The target is a bacterial winged helix-turn-helix protein, possibly a single domain of a larger one. The binder is an antibody Fv.

Target sequence: MNLSLITREAVLAAMAECDHVGRDRFLEIYGFERARRYVLRHDGVHYDSKAIIGVAHRYVTGHPLTAGEFSGGRRTVGRLLTRLGFDVVTDGPR

Starting design: VH: EVQLLESGGGLVQPGGSLRLSCAASGFTFSIYAMSWVRQAPGKGLEWVSAILLLGDYIYYADSVKGRFTISRDNSKNTLYLQMNSLRAEDTAVYYCAKILNGRRGIGFWGQGTLVTVSS VL: DIVMTQSPDSLAVSLGERATINCKSSQSLFYSDHNRNLLAWYQQKPGQPPKLLIYWASKRDSGVPDRFSGSGSGTDFTLTISSLQAEDVAVYYCQQSNSNTYTFGQGTKVEIK

Predicted complex (target, then binder):
């Protein structure tokens, strides 16, 4: 998958959707698990970084990515979010 | 500079219809939830409806459910409220409102457009 | 829907004195996903749209003077104006954003005594 299409605005939009529908409902709708290692931190809130990137794809292309279509690791999701100017933390509390 | 400009208010008879518009500028419209809030003359604020970013999550107050339809056109930076089966109690100033992210509430309000429902 | 009830309906306070406005919700406003109480306060001066003062129960919005403070949790919340100024004459509203229906309290009118 080409994650380079993901923009900062798309990530912000996915976080806003998550805020409004709730974390567990958001994960259920899109088929993602809770992040265990790398979490997106924004305005003191922790987000499931893989889920946020998967849904951010919807805000660019109209289609969310599924959990099986890409890796949620440091070199993929973590590096992308850092490049977009976001704070990614490890082993953070839930 | 954030601007929200409502239009489409006016005088209408009970049972009639009106369509309100809100032109948004000065921010990235597509990444914010939007709302309509109304205020009857001399009365308090009443939340009417909200619509999320892509328009696929929509919420209404019980008082307007089935009669009002909120929509948005992100390509035109415009929020709409279609009001059908209008009643005298719908008489109010209608505010276009930008909902802040993080569930902070409403950060910006338009100046409002008056809707008067009267025989 | 979450019902929001303010008290008192109106309040007259001398310049420089403390004004206290209470807001009760019919359900808890604590949002565990964010570890925050999702309660906002607004000021509306005559002839103007409302202005956000406080969000997340206690966080002042940018440019809001220090004399405004919010407190409380769960179902009970308070807006305090520590030293009332002439420009603070307004109607104040609480609002919940814990549900998707964003209901307001009925408002509290604050006047100079």
């Amino acid at each position: 998958m080409n994650l380079s299409l993901i923009t900062r605005e798309a990530v912000l939009a996915a976080m806003a959707e998550c805020d409004h529908v709730g974390r567990d409902r958001f994960l259920e709708i899109y088929g993602f698990e809770r992040a265990r290692r790398y979490v997106l931190r924004h305005d003191g809130v922790h987000y499931d970084s893989k889920a946020i990137i998967g849904v951010a794809h919807r805000y660019v292309t109209g289609h969310p990515l599924t959990a099986g279509e890409f890796s949620g690791g440091r070199r993929t999701v973590g590096r992308l979010l850092t490049r977009l100017g976001f704070d990614v933390v490890t082993d953070g509390p839930r | 500079e954030v601007q929200l400009l409502e239009s489409g208010g006016g005088l209408v008879q009970p049972g009639g219809s009106l369509r309100l518009s809100c032109a948004a500028s000065g921010f990235t419209f597509s990444i914010y939830a939007m709302s309509w809030v109304r205020q009857a003359p001399g009365k308090g604020l009443e939340w009417v409806s909200a619509i999320l970013l892509l328009g696929d999550y929509i919420y209404y107050a019980d008082s307007v459910k089935g009669r009002f339809t909120i929509s948005r056109d992100n390509s035109k930076n415009t929020l709409y409220l279609q009001m059908n089966s209008l009643r005298a109690e719908d008489t109010a100033v209608y505010y276009c409102a930008k909902i802040l992210n993080g569930r902070r509430g409403i950060g910006f309000w338009g100046q409002g457009t008056l809707v008067t429902v009267s025989s | 829907d979450i019902v929001m009830t303010q008290s008192p309906d109106s309040l007259a306070v001398s310049l420089g004195e403390r004004a206290t406005i209470n807001c009760k919700s019919s359900q808890s406003l604590f949002y565990s996903d964010h570890n925050r109480n999702l309660l906002a306060w607004y000021q509306q001066k005559p002839g103007q749209p409302p202005k956000l003062l406080i969000y997340w129960a206690s966080k002042r919005d940018s440019g809001v003077p220090d004399r405004f403070s919010g407190s409380g949790s769960g179902t009970d919340f308070t807006l305090t104006i520590s030293s009332l100024q002439a420009e603070d004459v307004a109607v104040y509203y609480c609002q919940q954003s814990n549900s998707n229906t964003y209901t307001f309290g009925q408002g509290t009118k604050v006047e100079i005594k």

The site is mostly helical, taking in E9, A13, A16, E17, D19, H20, R58 and Y59, with D43 on a loop and V45 on a strand. Binder residues carry H: for heavy or L: for light and are numbered sequentially along each chain; unprefixed residues are the target's. Every structure and outcome here comes from computer prediction, not from measurement.

H:L54 rests on R58 and Y59, H:Y57 hydrogen-bonds to E17 amid packing contacts, and the backbone of H:G102 bonds to D19. What happens with L to I at position H:54, Y to F at H:57 and G to N at H:102? The predicted effect is strongly negative. The packing survives and H:N102 adds bonds to D43 and Y47, but H:57 loses its bond to E17 and H:R104 its salt bridge to D43. These losses may outweigh the gains, though no change is isolated.

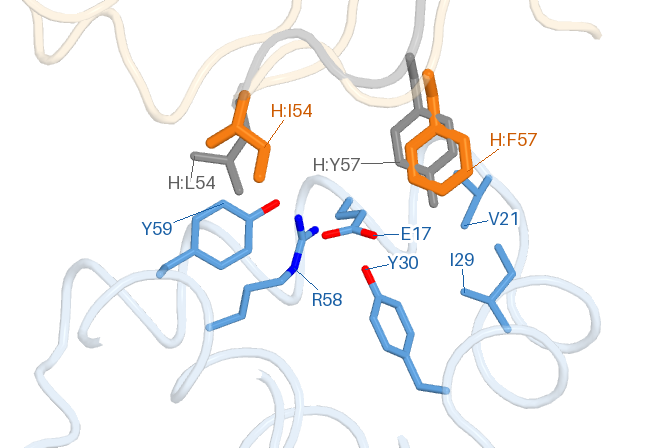
Y to F at H:57 and L to I at H:54 near E17, V21, R58 and Y59, with old side chains gray, new ones orange and target residues blue. The close-ups each come from a single predicted structure, whose polar contacts are dashed; some don't hold up in repeat predictions, and the text doesn't count them.

H:L52, in the second heavy-chain loop, lies against H20. How does L to F at position H:52 fare? The predicted effect is positive, and this becomes the running best. The phenylalanine reaches A16 and E17 as well as H20, while H:Y59 replaces L:Y102 as a hydrogen-bond partner of H20. A flat ring probably suits the histidine better than a branched chain does.

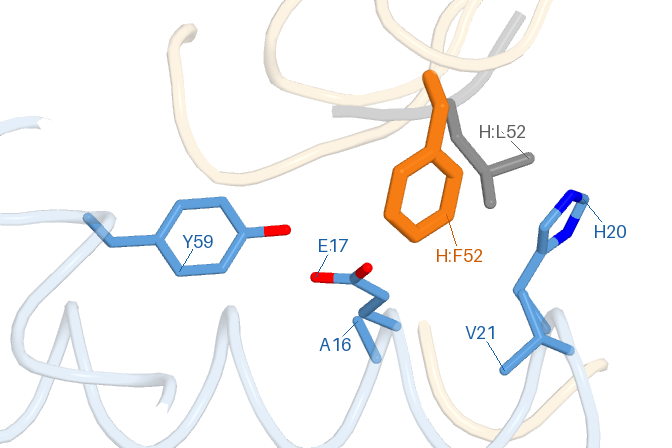
L to F at H:52, beside A16, E17 and H20.

H:D56 forms a salt bridge with R58 but sits near the like charge of E17. What about D to W at position H:56? Here the predicted effect is negative. Tryptophan lies against E17, R58 and Y59, yet the salt bridge seems worth more than the added packing and the relief from repulsion.

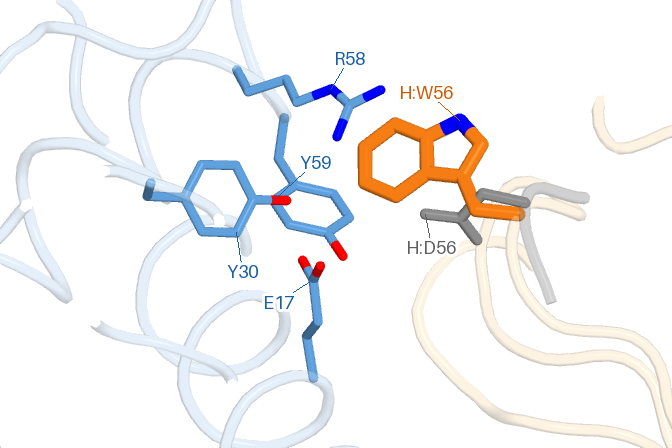
D to W at H:56, among E17, R58 and Y59.

H:L53 touches A13 and Y59. What follows from L to P at position H:53? The change has a positive predicted effect and joins the running best. Proline keeps only the contact with Y59, so the contacts do not explain the gain; it may steady the loop.

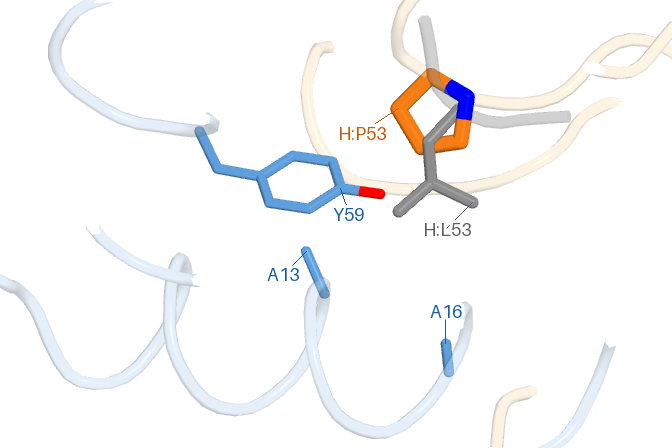
L to P at H:53, near A13, A16 and Y59.

H:I31 leans on E9 and A13, H:D56 pairs with R58, and L:R36 bonds to the backbone of D43. What if I to R at position H:31, D to W at H:56 and R to K at L:36 come together? The predicted effect is sharply negative, with no reliable binding pose to inspect. The tryptophan was unfavorable alone, but the share of each change is unknown.

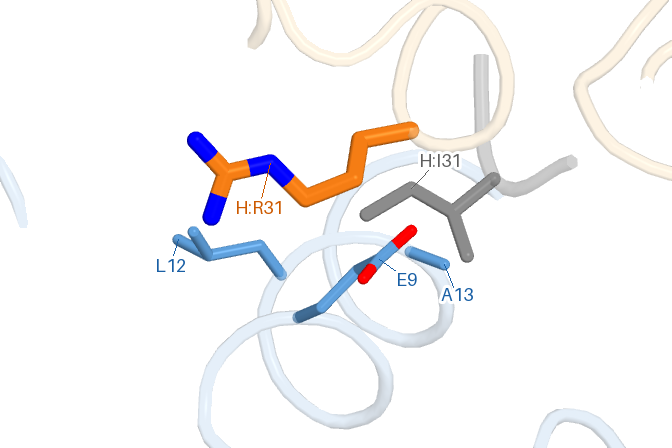
I to R at H:31, with E9, L12 and A13.

H:R103 lies on D19 and H20 and bonds to their backbones, while L:Y31 bonds to the backbone of D19 and L:R36 to that of D43. Where do R to H at position H:103, Y to H at L:31 and R to V at L:36 lead? They lead to a large negative predicted effect. H:H103 holds D19 but loses H20, L:H31 only grazes D19, and L:V36 makes no lasting contact. The shorter side chains probably cannot reach all the same backbone atoms.

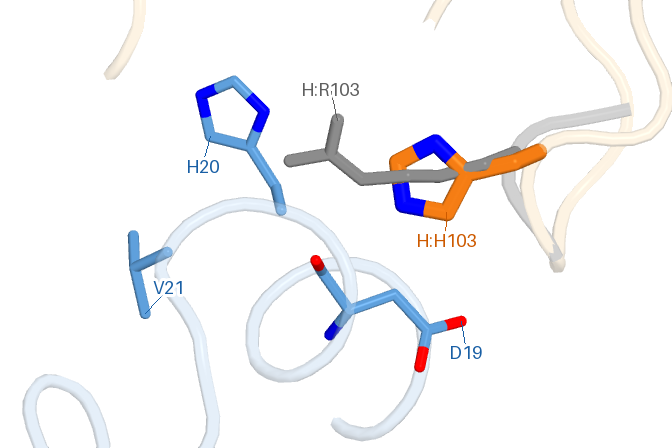
R to H at H:103, near D19, H20 and V21.

L:S97, in the third light-chain loop, has no stable contact with the target. Does S to A at position L:97 matter? The predicted effect is neutral, and serine stays. Alanine makes no stable contact either, which likely explains the indifference.

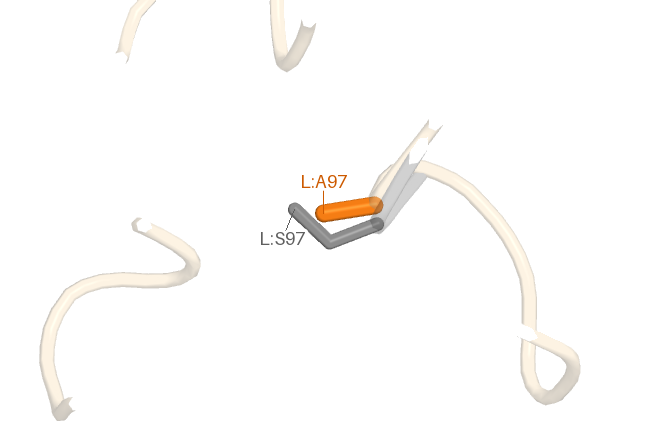
S to A at L:97, with no target residue close enough to draw.

H:F52 sits on H20, H:D56 pairs with R58, and H:R103 holds D19 and H20. What comes of F to S at position H:52, D to E at H:56 and R to K at H:103? This round's predicted effect is heavily negative, and the pose shifts. Glutamate keeps the salt bridge and serine still touches H20, but lysine holds only D19, and H:Y57 loses its E17 bond and H20 contact. Thinner coverage of H20 is a plausible cause, though the changes cannot be separated.

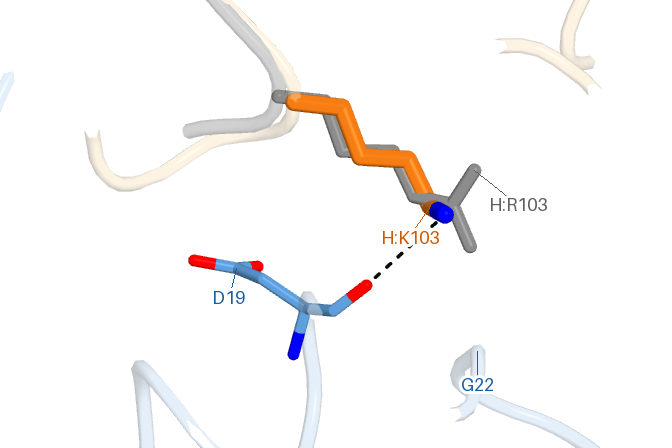
R to K at H:103, with D19 and G22.

H:F52 rests on H20, close to the acidic E17. What does F to K at position H:52 do alone? The predicted effect is strongly negative, and no trustworthy pose emerges. A slender chain with a charged tip may be a poor substitute for a flat face against the histidine.

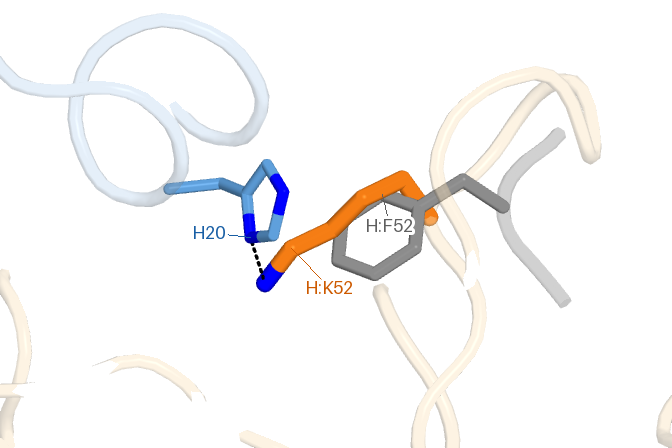
F to K at H:52, beside H20.

L:R36, in the first light-chain loop, bonds to the backbone of D43. What is the result of R to L at position L:36? A large negative effect is predicted. Leucine merely brushes V45, and the neighbors L:Y31 and L:H34 lose their bonds to D19. The arginine's long, hydrogen-bonding side chain appears to hold this whole loop against the target.

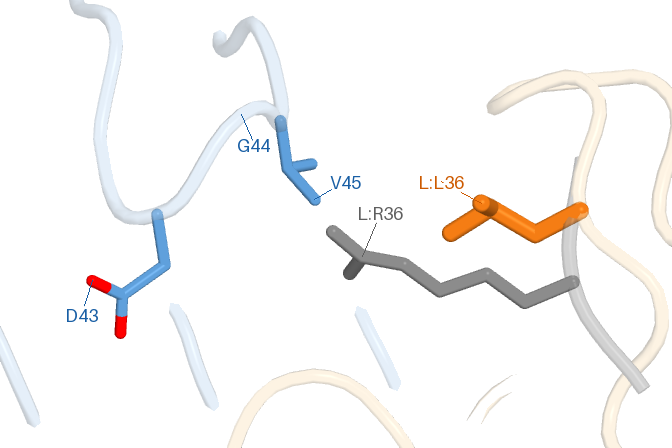
R to L at L:36, near D43, G44 and V45.

H:I31 touches E9 and A13, H:L54 rests on R58 and Y59, and H:G102 now scarcely meets D19. How do I to L at position H:31, L to F at H:54 and G to F at H:102 fare? The predicted effect is positive, and all three enter the running best. H:L31 extends to Y59, H:F54 keeps the same partners, and H:F102 settles on H20. H:T28 and H:Y32 gain bonds to E9, while H:Y57 loses its bond to E17. Fuller nonpolar packing may be responsible, but this round cannot divide the credit.

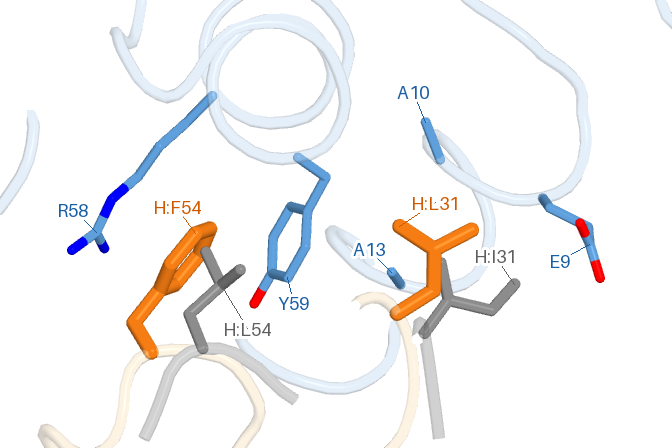
I to L at H:31 and L to F at H:54, with E9, A13, R58 and Y59.

H:F102, in the third heavy-chain loop, now lies on H20. What about F to N at position H:102? For this change the predicted effect is negative. Asparagine bonds to D43 instead, H:R103 stops packing on H20, and H:N101 loses its bond to D19. A ring against H20 seems more valuable here than a polar link to D43.

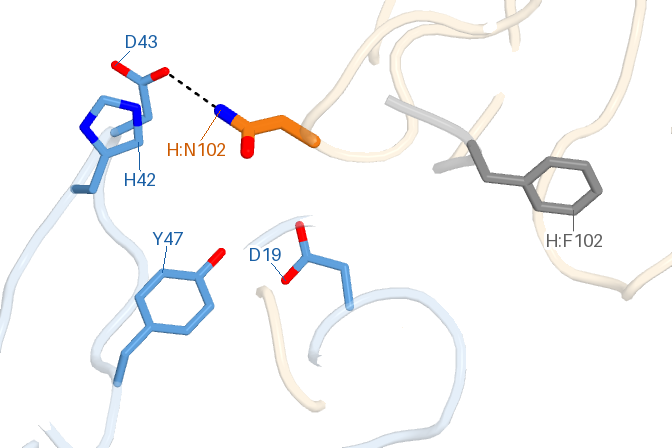
F to N at H:102, near D19, H42, D43 and Y47.

H:F52 still lies against H20. What happens with F to R at position H:52? The predicted effect is about nil, so phenylalanine remains. Arginine packs against E17 and H20 and bonds to H20 and Y59. Its flat guanidinium group may stand in for a ring as lysine's tip cannot, suggesting that shape matters more here than charge.

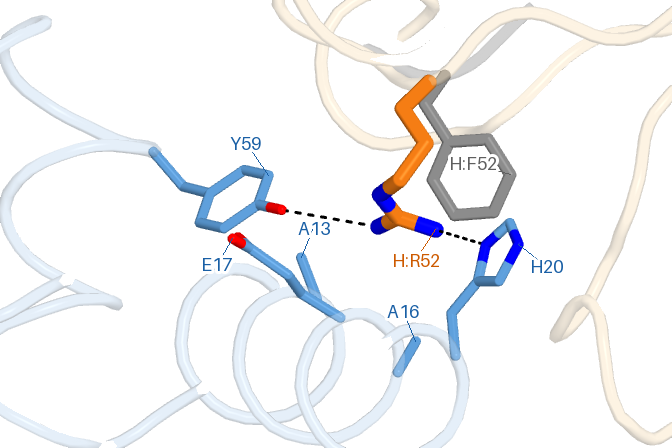
F to R at H:52, among E17, H20 and Y59.

H:F52 and H:F102 both contact H20, while H:N101 touches A16 and bonds to D19. What follows from F to Q at position H:52, N to R at H:101 and F to H at H:102? The combined predicted effect is strongly negative. Glutamine still touches and bonds to H20, but H:R101 gives up D19 to lie on L12 and A16, and H:H102 turns toward D19, H42 and Y47. H:R103 also stops packing on D19 and H20. Taking both phenyl rings from H20 may be costly, though no change is tested alone.

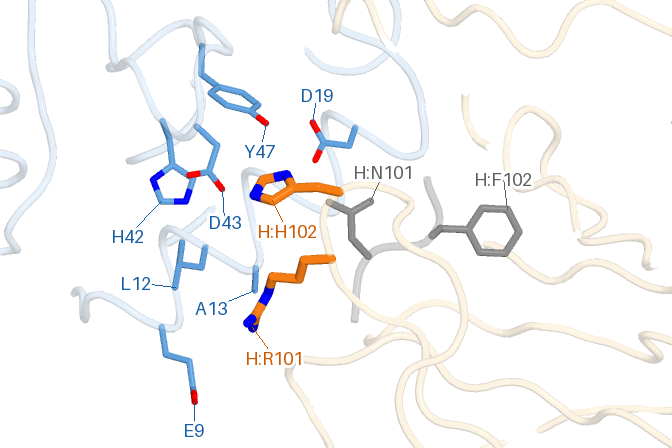
F to H at H:102 and N to R at H:101, with L12, D19, H42 and Y47.

H:R104 makes only glancing contact with D43. Does R to K at position H:104 make a difference? The predicted effect is essentially neutral, and arginine stays. Lysine forms a salt bridge with D43, but such a pair at the interface's edge may add little.

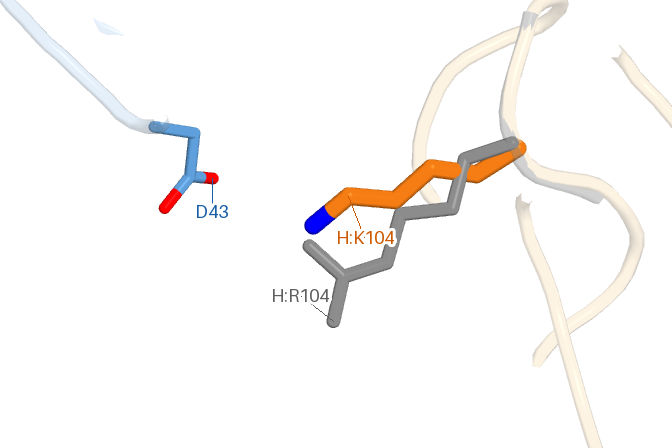
R to K at H:104, beside D43.

The best design overall carries I to L at H:31, L to F at H:52, L to P at H:53, L to F at H:54 and G to F at H:102. Its modelled interface is confident, and its predicted gain over the start is large.

Final design: VH: EVQLLESGGGLVQPGGSLRLSCAASGFTFSLYAMSWVRQAPGKGLEWVSAIFPFGDYIYYADSVKGRFTISRDNSKNTLYLQMNSLRAEDTAVYYCAKILNFRRGIGFWGQGTLVTVSS VL: DIVMTQSPDSLAVSLGERATINCKSSQSLFYSDHNRNLLAWYQQKPGQPPKLLIYWASKRDSGVPDRFSGSGSGTDFTLTISSLQAEDVAVYYCQQSNSNTYTFGQGTKVEIK

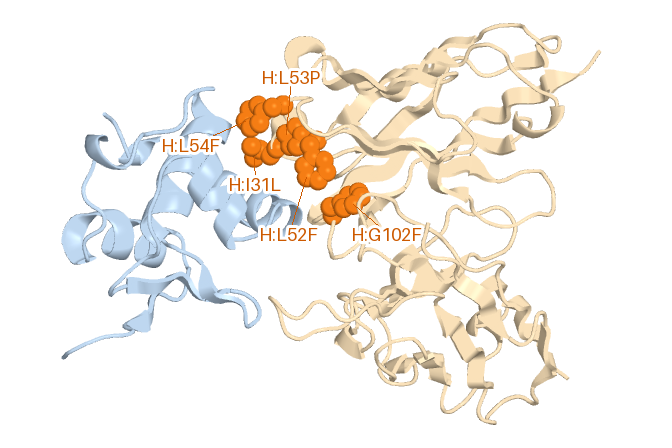
The final complex, with the target pale blue, the binder pale orange and side chains that differ from the start as orange spheres.

What, then, does this target want? The predictions favor flat side chains around H20: phenylalanine at H:52, where arginine does about as well, and phenylalanine at H:102, supported by H:Y59 and H:R103. Along the surface formed by A13, R58 and Y59 they favor proline at H:53 and accept H:L31 and H:F54, which were tested only as part of a group.

They also favor keeping the polar anchors: H:D56 paired with R58, L:R36 bonded to the backbone of D43, and H:N101, L:Y31 and L:H34 around D19. The changes to avoid are lysine at H:52, tryptophan at H:56, asparagine at H:102 and leucine at L:36, and probably shorter side chains at H:103. A new side-chain bond to D43 brings no predicted gain in any round where it appears.